# A nanobody against a stingray proteinase inhibitor-like protein

The surface we are looking at joins the side of a helix to the face of a sheet, with a loop and the chain's tail at its borders. It offers a hydrophobic middle edged with charges, and it belongs to leukocyte cysteine proteinase inhibitor 1-like from Hemitrygon akajei, possibly just one domain of that protein.

Here is the target: MEANRTPIWSDPKEADASVQMIADKVRDVVEKMIRATVAIYRANIYRKQDHPDMTGTMYLIKVDIGVPTNYLHMEVYVPHDSESSESILLSVVENYKSKDTLDSLV

And here is our starting nanobody: QVQLVESGGGLVQAGGSLRLSCAASGINISDDVFAWYRQDPGKQRALVARIMDGIPPKYDDSVKGRFTISRDNAKNTVHLQMNSLKPEDTAVYYCNALDYEEREFYWGQGTQVTVSS

Modelled complex:
């Protein structure tokens, strides 16, 4: 298969308000998956991936939940649909450290 | 009521193949995120493959080129074709669905895959 089937992730960037909103929209499902309700839920670093063959933008987001040995890395899909600001949680993996590289979760 | 039922696991020789199936009821597989996870003793479940409309399927690096995830919308079933199996593929495999409309996720009961040398 050619490289165009695995689009390149952007360099890591500090999360801003728009990325925090993306993370917030999936918070309830994230908390169900990790079996915990968290008091802190702050997007820290993110990467994004666009591709002409995708119907939206893919995000990798590192989320600080207030536990130094338990940062979340999550992959979230945001469709381009004009009427929706949906965020779709694709996966979440816990037990990362702050300094761990934000890589594709598969 | 949503149910995910895995089948197709078992004992196979190294180099062999298995086809796992996840039959879904109460949920439409075309609308949701489906995945196969594996679990090793003492570890959290790890993503093996994921499928969703609108994006290419995704695979763990250890299975790329050997495993293929697919869906059969007419039968509401998700499959994992496992080729060139290795002893390290031995694990319990779980089907998972994330239902965005209901804000819920679901797990199957798991199916054992054992690969002998």
């Amino acid at each position: 298969m050619e490289a165009n089937r695995t689009p390149i992730w952007s360099d890591p960037k500090e999360a801003d308000a728009s990325v925090q909103m993306i993370a917030d929209k999936v918070r309830d499902v994230v908390e169900k998956m990790i079996r915990a309700t968290v008091a802190i839920y702050r997007a820290n670093i993110y990467r994004k991936q666009d591709h002409p063959d995708m119907t939206g933008t893919m995000y990798l987001i590192k989320v600080d939940i207030g536990v130094p040995t338990n940062y979340l890395h999550m992959e979230v899909y945001v469709p381009h649909d004009s009427e929706s600001s949906e965020s779709i949680l694709l996966s979440v993996v816990e037990n990362y450290k702050s300094k761990d590289t934000l890589d594709s979760l598969v | 009521q949503v149910q995910l039922v895995e089948s197709g696991g078992g004992l196979v020789q190294a180099g062999g193949s298995l086809r796992l199936s996840c039959a879904a009821s109460g949920i439409n597989i075309s609308d949701d995120v489906f995945a196969w996870y594996r679990q090793d003793p003492g570890k959290q479940r790890a993503l093996v493959a994921r499928i969703m409309d609108g994006i290419p399927p995704k695979y763990d690096d250890s299975v790329k080129g050997r495993f293929t995830i697919s869906r059969d919308n007419a039968k509401n079933t998700v499959h994992l074709q496992m080729n060139s199996l290795k002893p390290e593929d031995t694990a319990v495999y779980y089907c998972n669905a994330l239902d965005y409309e209901e804000r819920e996720f679901y797990w199957g009961q798991g199916t054992q895959v054992t690969v002998s040398s």

Residues are numbered sequentially along each chain, without an antibody numbering scheme. Every structure and every change in binding comes from a computational model judging predicted interfaces, and none is measured. Each trial makes one or more swaps in the incumbent, the best design so far.

## The helix and the sheet

Trial 1 is G54H+R103Q, and predicted affinity is lower. The binder's Arg103, in CDR3, forms a salt bridge with target Asp28, rests on Val29 and hydrogen-bonds to Lys25 and Lys32. Glutamine gives up that charge, while histidine adds bulk where CDR2 only grazes the target. The variant has no reliable pose, so either swap could be responsible.

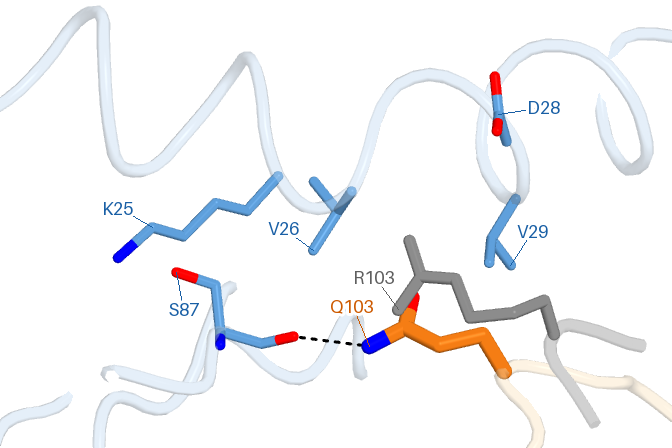
R103Q near target Lys25, Asp28 and Val29, with the old side chain gray, the new one orange and target residues blue. In every panel, a dashed line is a polar contact in that particular model; the text counts only contacts that most of the models share.

Trial 2, G54D+L98R+R103N, is disfavored by the calculation. The binder's Leu98, also in CDR3, lies just within reach of target Val29, Met33, Leu89 and Leu90, an oily setting for arginine. Position 103 again loses its charge, and the model cannot place this variant with confidence.

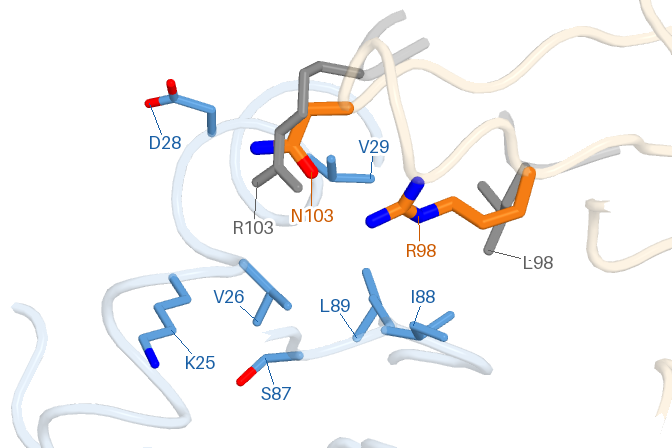
R103N and L98R with target Asp28, Val29, Ile88 and Leu89.

In trial 3, I55K+P56D+L98E is far inferior by the score. The binder's Ile55, in CDR2, nestles against target Met54, Met58 and Tyr77, with its neighbor Pro56 brushing Met54. No dependable pose emerges, plausibly because all three swaps put charges beside nonpolar surface.

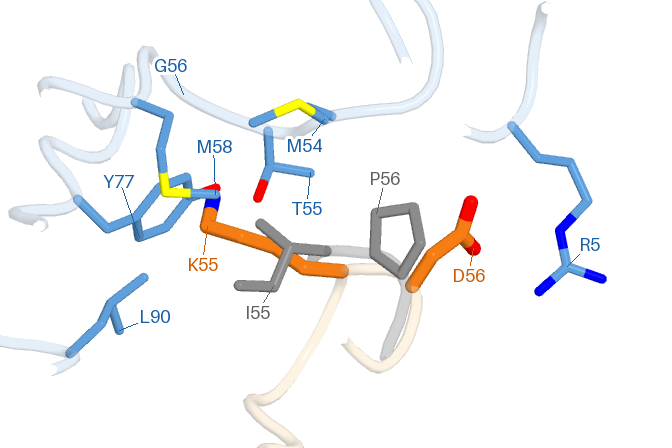
I55K and P56D, laid onto the earlier design's pose, near target Met54, Met58 and Tyr77.

With R50Y+K58I, trial 4 has lower predicted affinity. The binder's Arg50 and Lys58, both in CDR2, form salt bridges with target Glu75 on the sheet, and Lys58 also reaches Ser104 and Val106 in the tail. The new pose is uncertain, but neither replacement can balance the glutamate's charge.

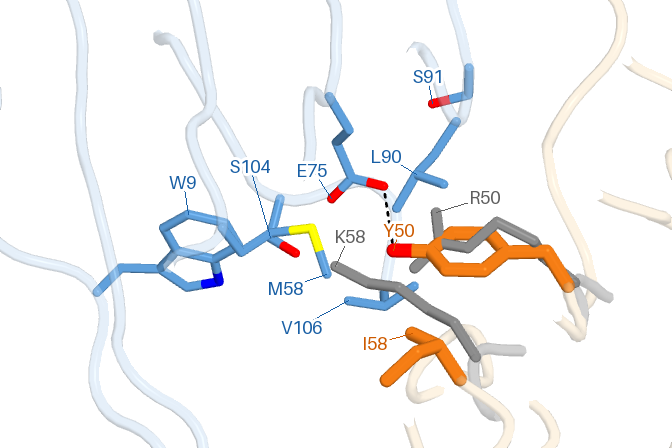
R50Y and K58I with target Glu75, Leu90 and Val106.

The swaps of trial 5, G54Y+I55S+Y59E, are strongly disfavored by the calculation. Serine has little of the hydrophobic surface that binder Ile55 presents to the target's methionines. The other swaps add a ring at 54 and a charge at 59, which lightly touches target Val106. Without a trustworthy pose, we cannot apportion the loss.

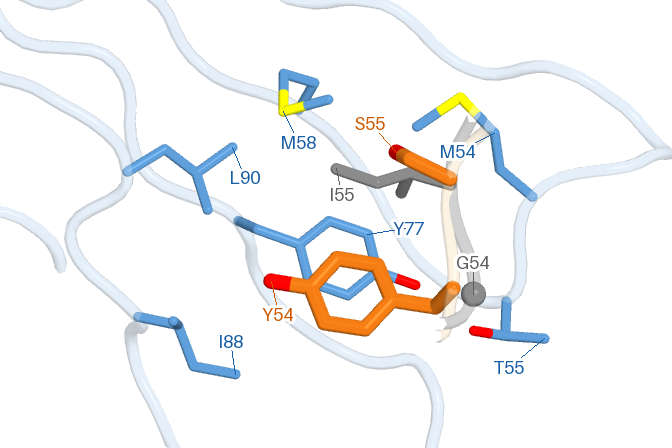
G54Y and I55S, laid onto the earlier design's pose, near target Met54, Met58 and Tyr77.

Trial 6 brings L98W+Y100M+R103Y, which is inferior by the score. It replaces the binder's Tyr100, which leans on target Ile88, and removes the salt bridge to target Asp28. Tryptophan may also be too large for the space between helix and strand, though the placement is too doubtful to tell.

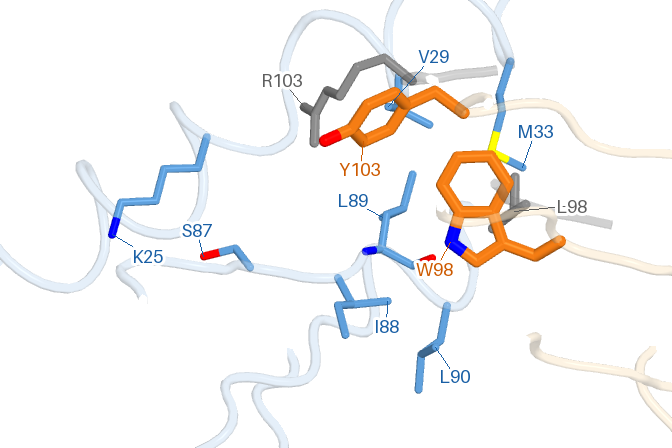
R103Y and L98W with target Val29, Met33, Ile88 and Leu89.

Trial 7 is G54T alone, and predicted affinity falls. The binder's Gly54 only skims target residues 53 to 55 and Tyr77, yet the variant has no convincing pose. Perhaps the loop needs a backbone shape that glycine adopts easily, which would also fit the earlier variants with histidine, aspartate and tyrosine.

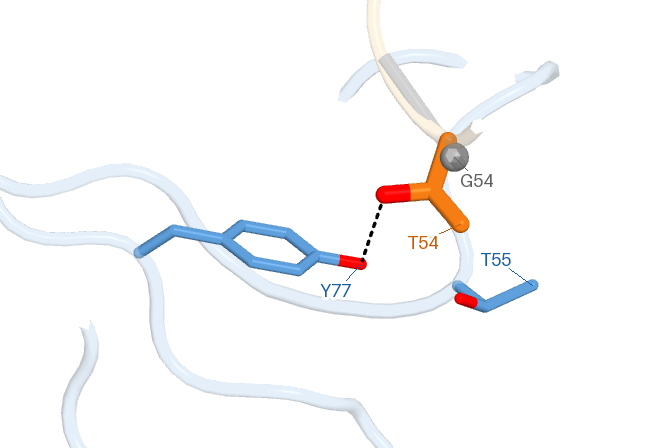
G54T beside target Thr55 and Tyr77.

For trial 8, V33I+K58Y+F105D, predicted affinity is much lower. The binder's Val33, in CDR1, sits on target Leu90, and its Phe105, in CDR3, covers target Lys32 and Met33. Aspartate is a poor chemical match for that methionine, and tyrosine at 58 forfeits a salt bridge to target Glu75. Both are possible causes, with the pose unresolved.

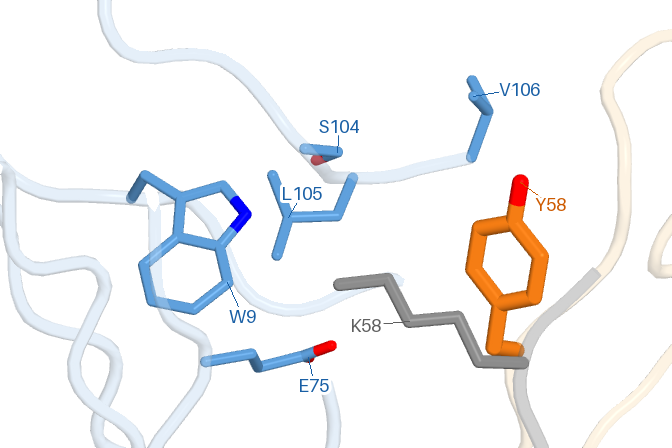
K58Y with target Glu75, Ser104 and Val106.

The calculation disfavors trial 9, R50H+L98Y+R103K. Lysine keeps the positive charge facing target Asp28, but the shorter, mostly neutral histidine is unlikely to match binder Arg50's pairing with target Glu75. Another aromatic ring enters at 98, and the model settles on no clear arrangement.

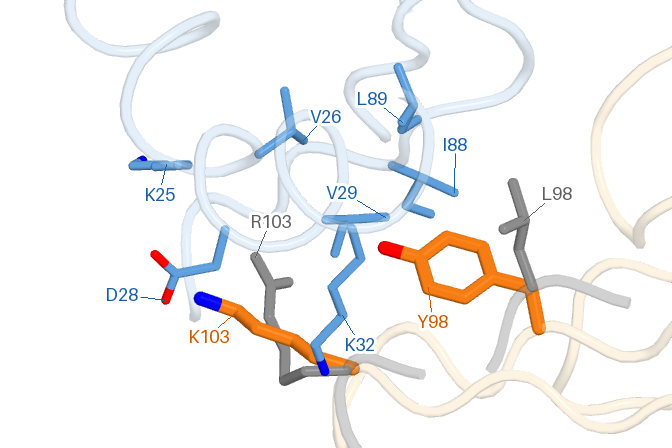
R103K and L98Y with target Asp28, Val29 and Leu89.

Trial 10, R50N+Y100L, also comes out inferior by the score. Leucine could in principle still cover target Ile88, whereas asparagine lacks the charge and reach with which binder Arg50 meets target Glu75 and Leu90. That makes position 50 a suspect, although no firm pose supports the inference.

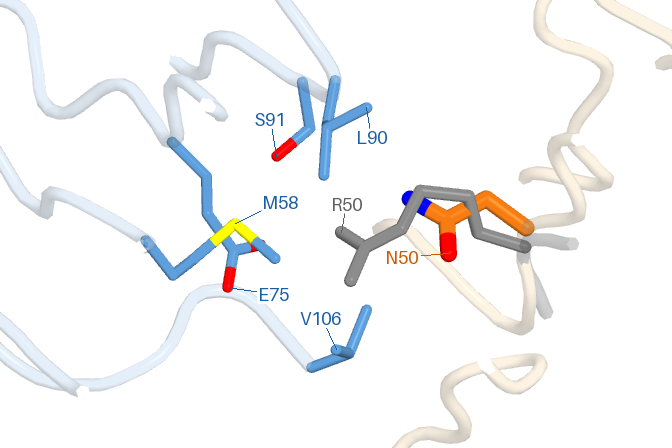
R50N with target Glu75 and Leu90.

## The Met54 loop and the Leu89 strand

Trial 11 makes the single swap P56V, and predicted affinity drops sharply. The binder's Pro56 has only a glancing contact with target Met54, and valine is similarly small and nonpolar. The contacts do not explain the loss, or why the pose becomes unreliable.

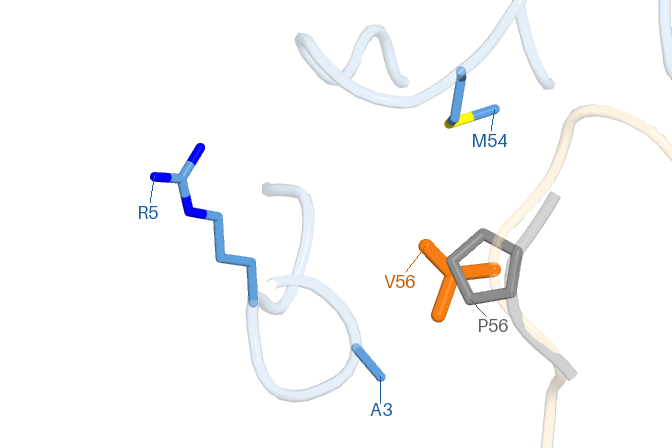
P56V near target Arg5 and Met54.

P56G, in trial 12, is likewise heavily disfavored by the calculation, with no credible pose. Valine and glycine differ greatly, but both lack the ring that restrains proline's backbone. We can infer that the binder's Pro56 may hold CDR2 in shape.

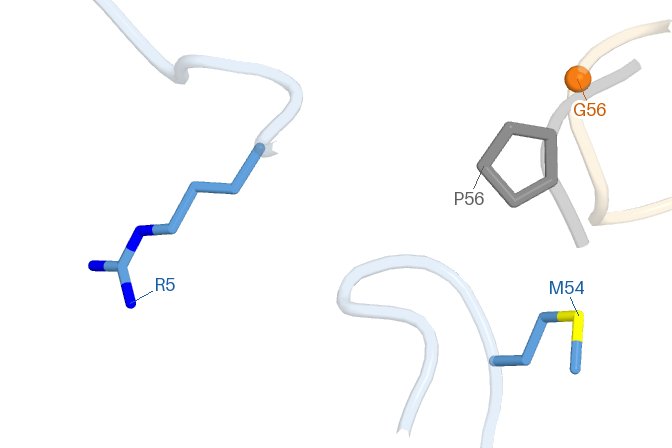
P56G near target Arg5 and Met54.

Trial 13 is L98M+Y100N, and predicted affinity is higher. Where binder Leu98 was only lightly engaged, the flexible methionine now packs against target Met33 and Leu89. Asparagine at 100 keeps the contact with target Ile88, and binder Pro56 settles onto target Met54. A closer fit between helix and strand may be the reason, but the credit belongs to the pair. Both swaps go forward in the new incumbent.

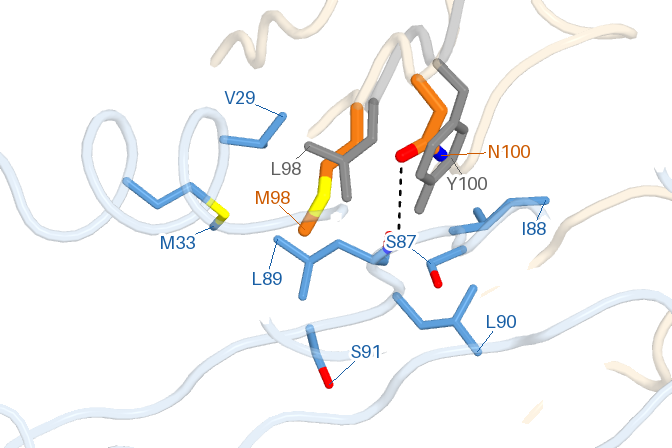
L98M and Y100N with target Met33, Ile88 and Leu89.

Trial 14, P56S, is inferior to that incumbent by the score. Here the binder's proline lies against target His51, Asp53 and Met54, whereas serine makes no lasting contact. Binder Ile55 loses target Met54 too, consistent with proline positioning its neighbor.

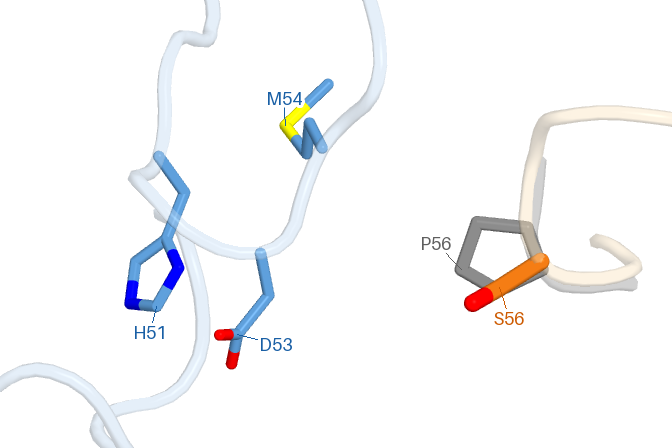
P56S with target His51, Asp53 and Met54.

Predicted affinity is far lower for trial 15, R50A+I55V+P56N. Alanine removes a salt bridge to target Glu75, valine shortens the side chain lying on target Met54, Tyr77 and Leu90, and the proline is gone again. Any of these could contribute, and the docking is uncertain.

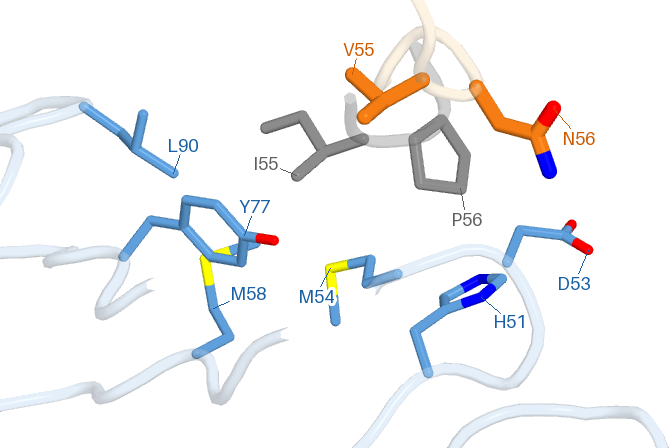
I55V and P56N, laid onto the earlier design's pose, near target Met54, Tyr77 and Leu90.

## The helix rim and the tail

Trial 16, I55D+Y59T+E104S, is disfavored by a wide margin in the calculation. Aspartate brings a charge to the hydrophobic seat of binder Ile55, while serine cannot keep the salt bridge from binder Glu104, in CDR3, to target Lys32. Threonine alters a marginal contact with target Val106. The model offers no secure pose to separate these effects.

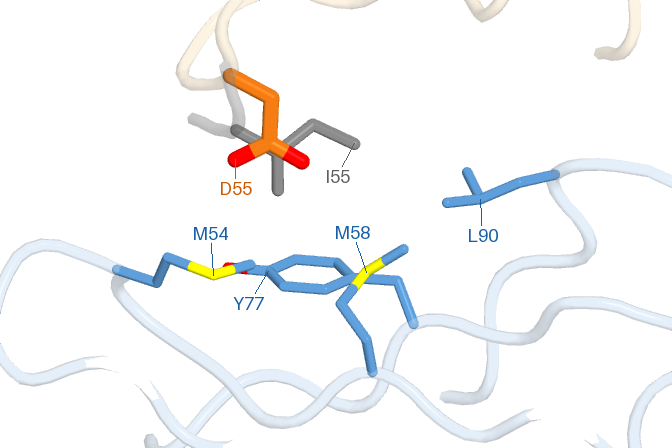
I55D with target Met54, Met58, Tyr77 and Leu90.

Trial 17 is F105A, and it is far superior by the score. Alanine still contacts target Lys32 and Met33, as phenylalanine did. In the binder's framework, Tyr37 now meets target Met33 and hydrogen-bonds to the backbone of Val92, while Gln44 reaches target Asn95. Binder Leu47 loses target Val106, and binder Arg103 loses its bond to target Lys25. Removing the ring probably lets the nanobody reseat with its framework closer. Aspartate is also small, but it carries a charge and came with other swaps. This variant becomes the incumbent.

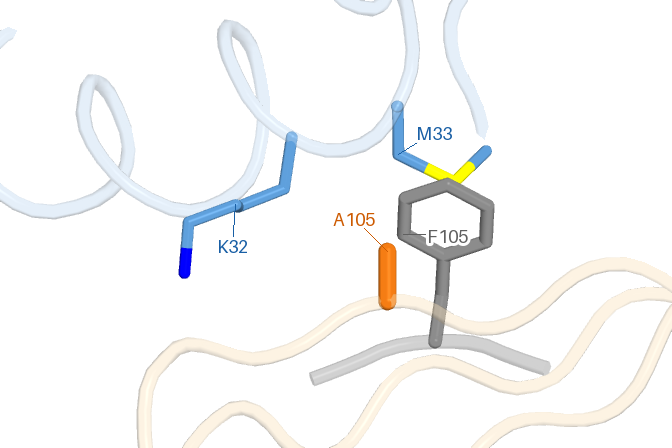
F105A with target Lys32 and Met33.

The calculation favors trial 18, D32N+K58R+M98V. Binder Lys58 has been touching target Leu105 and pairing with Glu75; arginine instead lies on target Val106 and hydrogen-bonds to its backbone. Valine at 98 keeps target Met33 and Leu89 but gives up Val29 and Leu90. Position 32, in CDR1, has no persistent contact before or after.

Elsewhere, binder Leu47 regains target Val106, and binder Gln44 moves from target Asn95 to Val93 and Tyr96. The binder's Met52 and Arg103 release target Ile88 and Val29, respectively. A better hold on the tail may explain the gain, but no swap is isolated. All three enter the incumbent.

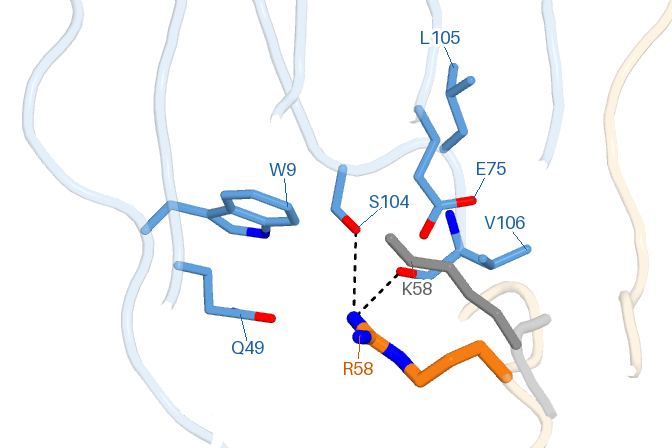
K58R with target Glu75, Leu105 and Val106.

In trial 19, R103T leaves predicted affinity about the same. Threonine gives up the salt bridge to target Asp28 but packs against both Asp28 and Val29, which may compensate. So the charge looks dispensable in this background, and we should be wary of blaming earlier losses on position 103. The incumbent keeps its arginine.

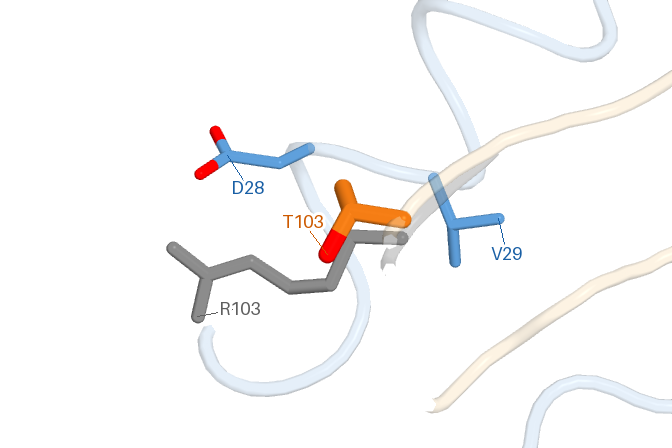
R103T with target Asp28 and Val29.

## What this surface wants

The best design overall comes from trial 18 and carries D32N+K58R+L98V+Y100N+F105A. Its predicted affinity is far higher than the starting nanobody's, and its interface is modelled with confidence.

Its sequence is: QVQLVESGGGLVQAGGSLRLSCAASGINISDNVFAWYRQDPGKQRALVARIMDGIPPRYDDSVKGRFTISRDNAKNTVHLQMNSLKPEDTAVYYCNAVDNEEREAYWGQGTQVTVSS

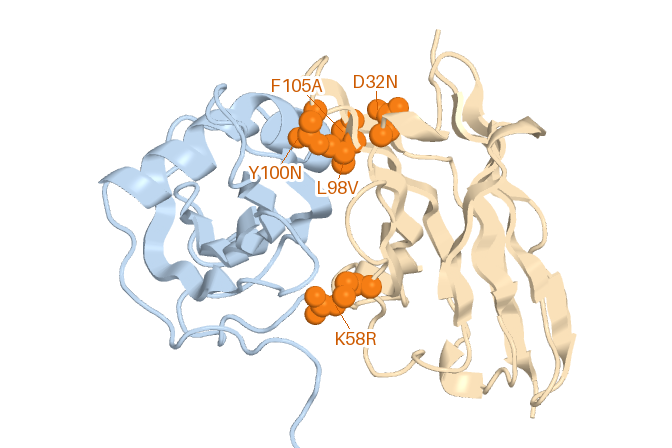
The whole final complex, with the target pale blue, the binder pale orange and side chains that differ from the start as orange spheres.

Against the target's Met33 and Leu89, the predictions favor modest side chains: alanine at binder position 105, the clearest single gain, and methionine or valine at 98. Asparagine at 100 suits the strand, where it finally hydrogen-bonds to the backbone of target Leu89. The framework shares the load, with binder Trp107 on target Met33, Tyr37 and Gln44 along target residues 92 to 96, and Leu47 on the tail.

In CDR2, the predictions favor keeping Gly54, Pro56 and the hydrophobic Ile55, which covers target Met54, Tyr77 and Leu90. The favored designs also keep binder Arg50 paired with target Glu75 and binder Glu104 with target Lys32, though neither is tested alone. The best has arginine at 58 reaching the tail, while position 103 accepts arginine or threonine.

The things to avoid, by these predictions, are replacing the binder's Gly54 or Pro56 and keeping the bulky phenylalanine at 105. With less certainty, since the swaps come in groups, they also argue against polar residues at 55, charges or aromatic rings at 98, and the loss of arginine at 50.